User: The target is small ribosomal subunit protein bS6 from a Bacteroidota bacterium: MPRLDPVNQYEVTQIWPPDLSPEEYKTYLEEFNTFLTQNGAEIVNQEVWGLRRLAYPIAKRESGYYVYTEFRSPASFLGQLRRYLQLRSYVLRELIVKLDKHAVEFNRRRQEKLRNQTPSQV
The starting binder is this nanobody: EVKLVESGGGLVQPGGSLRLSCAASGSVSSIKVTGWYRQTPGKQRDLVADIDTDDYPKYGDSVKGRFTISRDNTKNTVYLQMNSLKPEDTAVYYCYGLDRFLGEYWGQGTQVTVSS
Where do they meet?

Model: The site is a set of target strands with neighbouring helices and loops, where nonpolar I15, W49 and L95 lie among charged E11, R82 and R93. The nanobody approaches mainly through CDR3, with CDR1 and framework residues alongside. Numbering is sequential along each chain, not by an antibody scheme. All structures and outcomes here are computed from modelled interfaces, not measured.

User: Each round mutates the parent, the best design so far. What does F101Y in CDR3 do?

Model: Predicted affinity decreases, so F101 stays. The phenylalanine rests against target W49 and Y68, whereas the tyrosine variant has no reliable pose. The added hydroxyl may be hard to accommodate against these aromatic rings.

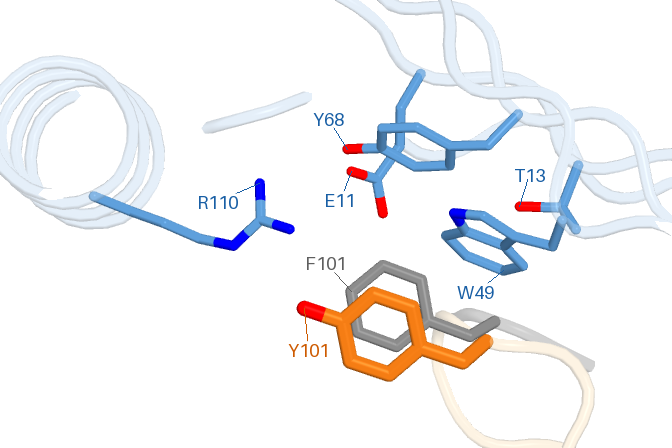
F101Y near target E11, T13, W49, Y68 and R110, with the old side chain gray, the new one orange and target residues blue. Only one of the repeated predictions is pictured each time, with dashes for its possible hydrogen bonds; the description keeps to bonds found in a majority of the models.

User: What about P57I in CDR2?

Model: It is predicted to stabilize the complex and joins the parent. Neither residue keeps a contact with the target, but binder Y37 gains a hydrogen bond to target R93, and binder Q44 packs against target K60 and hydrogen-bonds to its backbone. Replacing the rigid proline may let the nanobody settle differently.

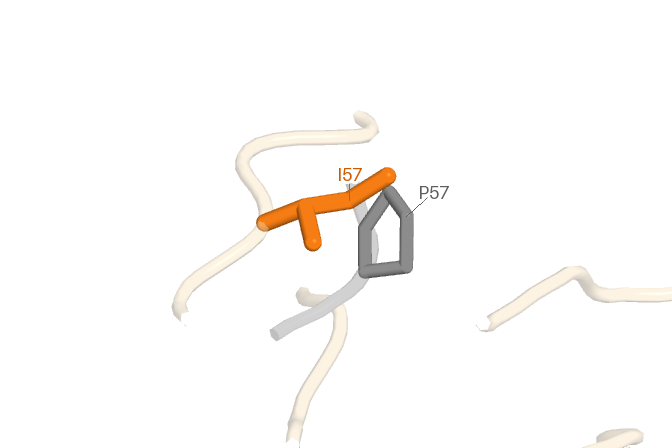
P57I, with no target residue close enough to draw.

User: And Y56P, next door in the binder?

Model: This is expected to be a much weaker binder and is discarded. The tyrosine lies against target R82 and hydrogen-bonds to target Q86. With proline, no pose can be placed with confidence, plausibly because it lacks that reach and constrains the loop.

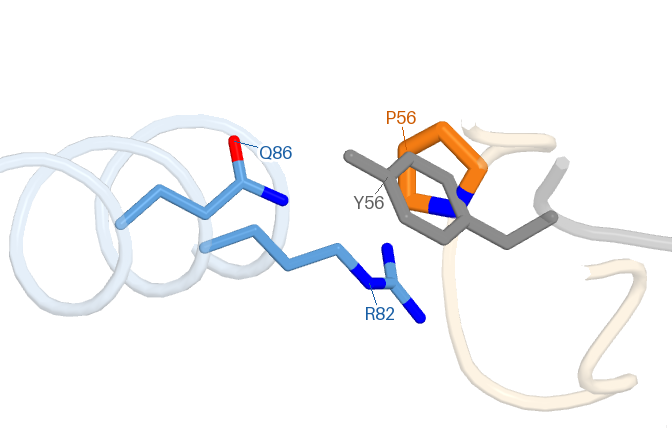
Y56P laid onto the earlier design's pose, beside target R82 and Q86.

User: How does V33A in CDR1 fare?

Model: Predicted affinity increases, and A33 is kept. Valine packs against target L95, which alanine only grazes, while binder D54 gains a salt bridge to target R82. A smaller side chain may allow better seating elsewhere.

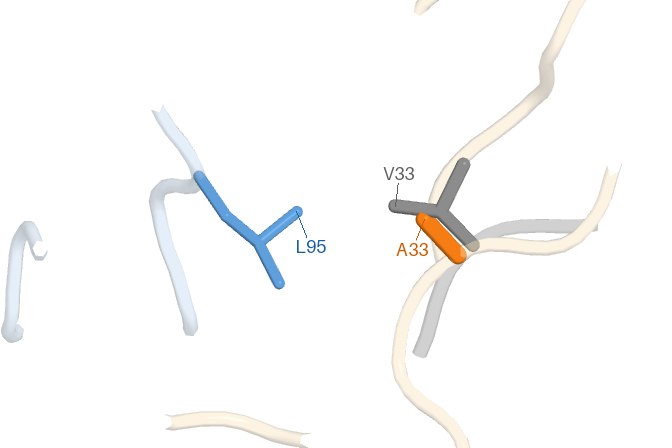
V33A beside target L95.

User: What happens with L102F in CDR3?

Model: The variant is predicted to bind more weakly, so leucine remains. L102 nestles among target T13, Q14, I15, R93 and L95. Phenylalanine gives up Q14 and reaches Y66 and E94, but hydrogen bonds disappear from binder Y37 to target R93, from binder R100's backbone to target T13, and from binder E104 to target Y56's backbone. The larger ring seems to displace its neighbours.

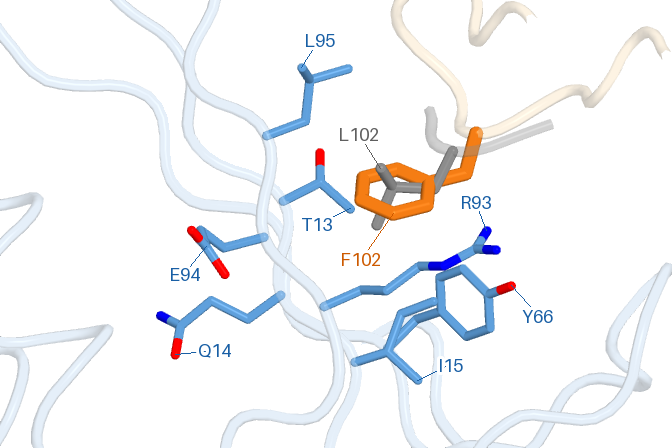
L102F among target T13, Q14, I15, Y66, R93, E94 and L95.

User: And R100N in the same loop?

Model: It is predicted to be severely damaging and is dropped. Arginine forms a salt bridge with target E11, and its backbone hydrogen-bonds to target T13. The variant has no dependable pose, probably because short, neutral asparagine cannot replace the charge pair.

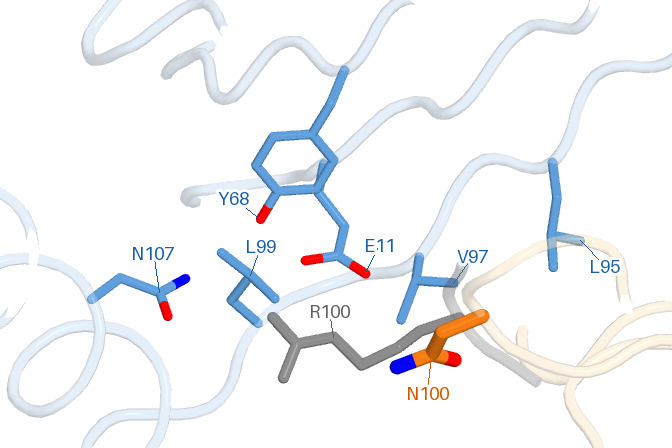
R100N with target E11, Y68, L95, V97, L99 and N107.

User: What does E104K do, also in CDR3?

Model: Predicted affinity decreases sharply, and E104 stays. The glutamate touches target A55, hydrogen-bonds to target Y56's backbone and pairs with target R93. Lysine gives no convincing pose, consistent with placing one positive charge against another.

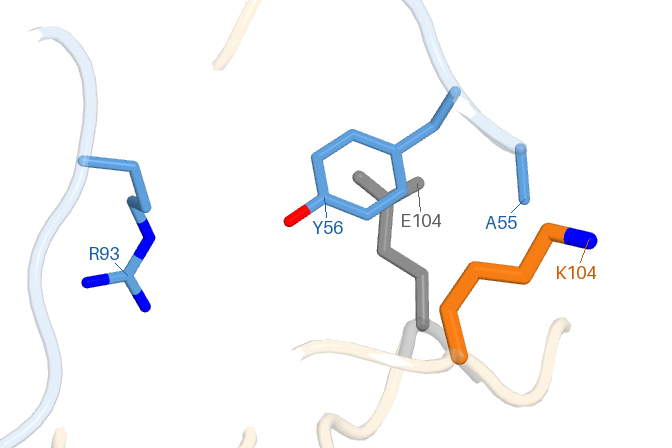
E104K near target A55, Y56 and R93.

User: How about L102N?

Model: It is predicted to destabilize the complex greatly, so the parent is unchanged. Leucine's packing around target I15 and L95 gives way to an uncertain pose. Asparagine is fairly similar in size, which suggests that burying a polar amide here is costly.

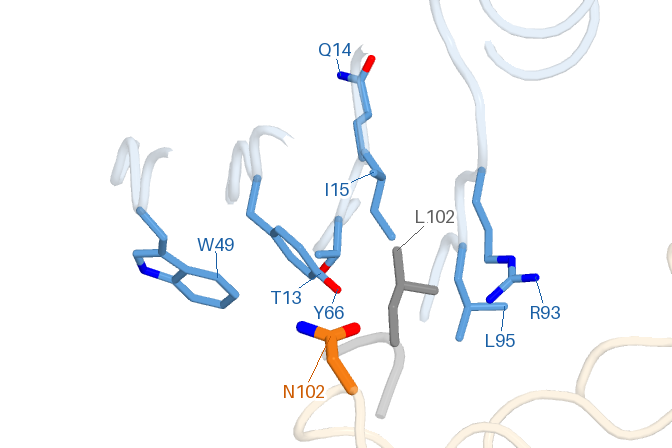
L102N laid onto the earlier design's pose, among target T13, Q14, I15, W49, Y66, R93 and L95.

User: What comes of L98A in CDR3?

Model: This variant is predicted to bind much more tightly and becomes the parent. Leucine leans on target R93, while alanine has no lasting contact. Binder Y37 now packs against R93 instead of hydrogen-bonding to it, and binder Q44 loses its contacts with target K60. Trimming the leucine may relieve crowding around R93, though the contacts alone do not explain so large a gain.

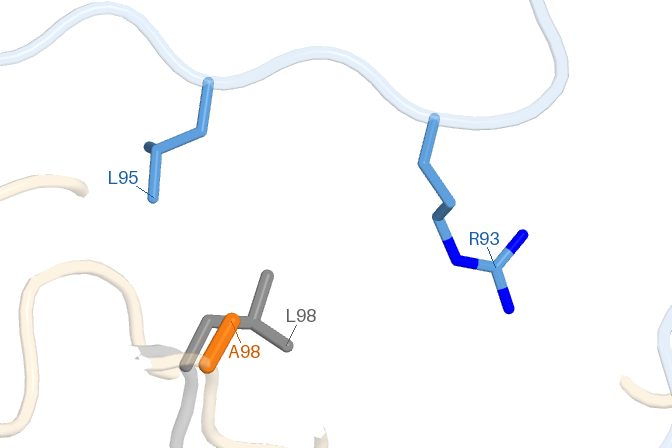
L98A near target R93 and L95.

User: What about T34L+D55G+G103E, one in each CDR?

Model: The combination is predicted to be advantageous, and all three carry forward. None of these positions holds a target contact before or after, but binder L102 gains a backbone hydrogen bond to target Y66. The effect may come through loop shape, and no single mutation can take the credit.

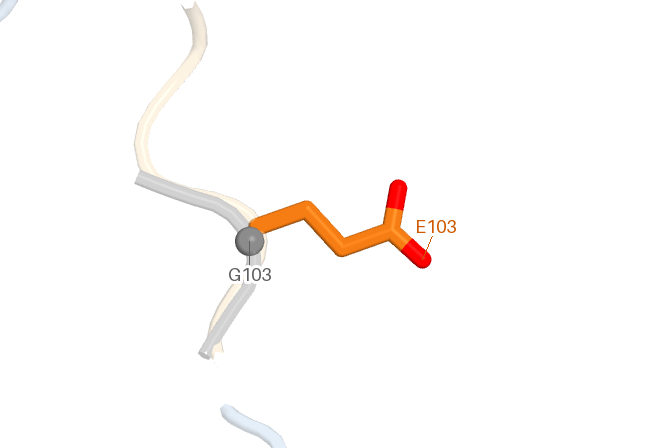
G103E, with no target residue near enough to draw.

User: And A33I?

Model: Predicted affinity decreases, so alanine is retained. In this parent A33 packs against target L95, as does isoleucine, so the contacts do not explain the difference. Together with the valine result, it suggests limited room for a branched side chain.

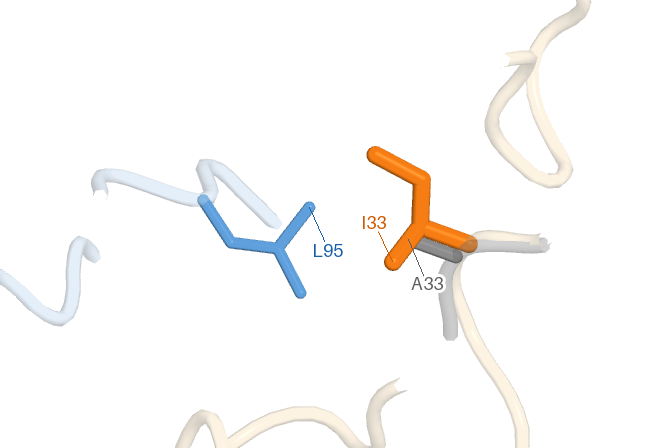
A33I beside target L95.

User: What does K58E+R100K+L102I do?

Model: It is expected to be a far weaker binder and is set aside. In the parent, CDR2's K58 forms a salt bridge with target E94, R100 engages target E11, T13 and N107, and L102 fills its patch. The variant has no trustworthy pose. Charge reversal opposite E94, loss of arginine's hydrogen-bonding geometry and altered branching at 102 could each contribute, but this round cannot separate them.

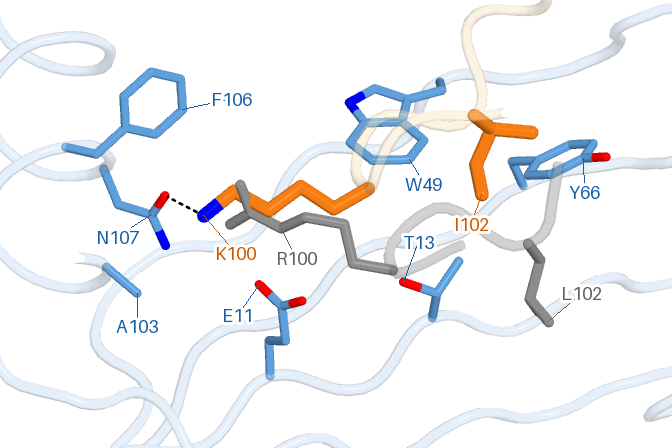
R100K and L102I with target E11, T13, W49, Y66, A103, F106 and N107.

User: How does Y56F in the binder fare?

Model: It is predicted to be tolerated, with essentially no change, and the parent keeps tyrosine. Phenylalanine preserves the packing against target R82 but loses the hydrogen bond to target Q86. The ring therefore seems to matter more than the hydroxyl.

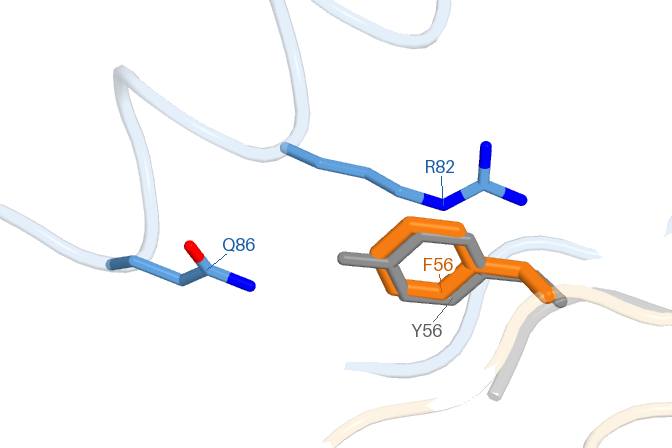
Y56F beside target R82 and Q86.

User: And Y56D at the same position?

Model: Predicted affinity decreases, and the mutation is not kept. Aspartate still touches target R82 and forms a salt bridge with it, while the Q86 bond is lost. Since phenylalanine manages without that bond, the likelier cost is the missing ring, whose broad face suits an arginine.

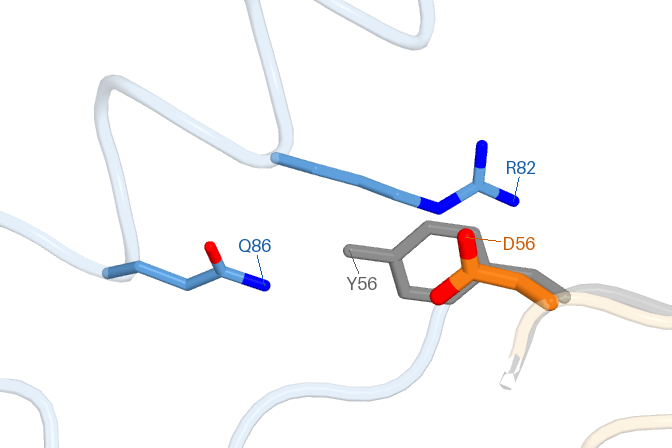
Y56D beside target R82 and Q86.

User: What happens with L102Y?

Model: It is predicted to destabilize the complex strongly, so L102 stays. Tyrosine keeps the backbone hydrogen bond to target Y66 and the packing against target T13, I15, R93, E94 and L95, losing only Q14. That small change hardly explains the drop, though a bulky ring with a polar tip may fit poorly.

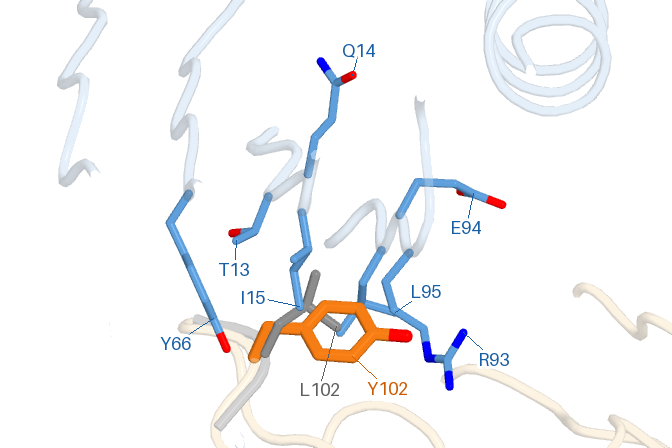
L102Y among target T13, Q14, I15, Y66, R93, E94 and L95.

User: And L102W?

Model: The variant is predicted to bind far more weakly and is not adopted. Tryptophan adds a hydrogen bond to target T13's backbone but loses target Q14 and the bond to target Y66. Binder Q44 and R45 gain contacts with target K60 and Y56 respectively, while binder A33 leaves target L95 and binder Y37 stops packing on target R93. The large ring appears to shift the whole nanobody.

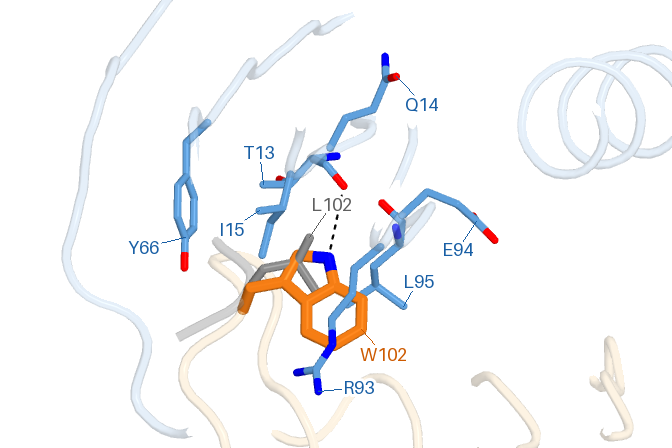
L102W among target T13, Q14, I15, Y66, R93, E94 and L95.

User: Which design is best overall?

Model: The one carrying V33A+T34L+D55G+P57I+L98A+G103E, which has a confidently modelled interface and is predicted to bind much more tightly than the starting nanobody.
Its sequence is: EVKLVESGGGLVQPGGSLRLSCAASGSVSSIKALGWYRQTPGKQRDLVADIDTDGYIKYGDSVKGRFTISRDNTKNTVYLQMNSLKPEDTAVYYCYGADRFLEEYWGQGTQVTVSS

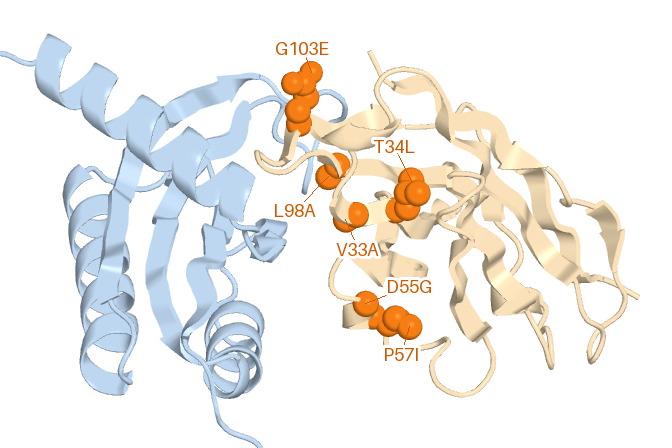
The whole final complex, with the target pale blue, the binder pale orange and side chains that differ from the start as orange spheres.

User: What does this target want from a binder?

Model: The predictions favor a CDR3 with a nonpolar centre flanked by complementary charges. Binder F101 lies against target W49 and Y68, and L102 fits the patch around target I15 and L95. Binder R100 pairs with target E11, and E104 with target R93.

In CDR2, they favor an aromatic ring at binder position 56, tyrosine or phenylalanine, against target R82. Binder D52 and K58 add salt bridges to target R82 and E94, while framework Y37 meets target R93 and W106 meets target Y56, though none of these is tested alone. Alanine is favored at binder positions 33 and 98, apparently because it leaves room near target L95 and R93. Isoleucine at 57 and the combination of L34, G55 and E103 seem to help indirectly.

The predictions argue against aromatic rings or asparagine at binder position 102, a hydroxyl on the ring at 101, asparagine at 100, a positive charge at 104, proline or aspartate at 56, and larger branched side chains at 33 or 98.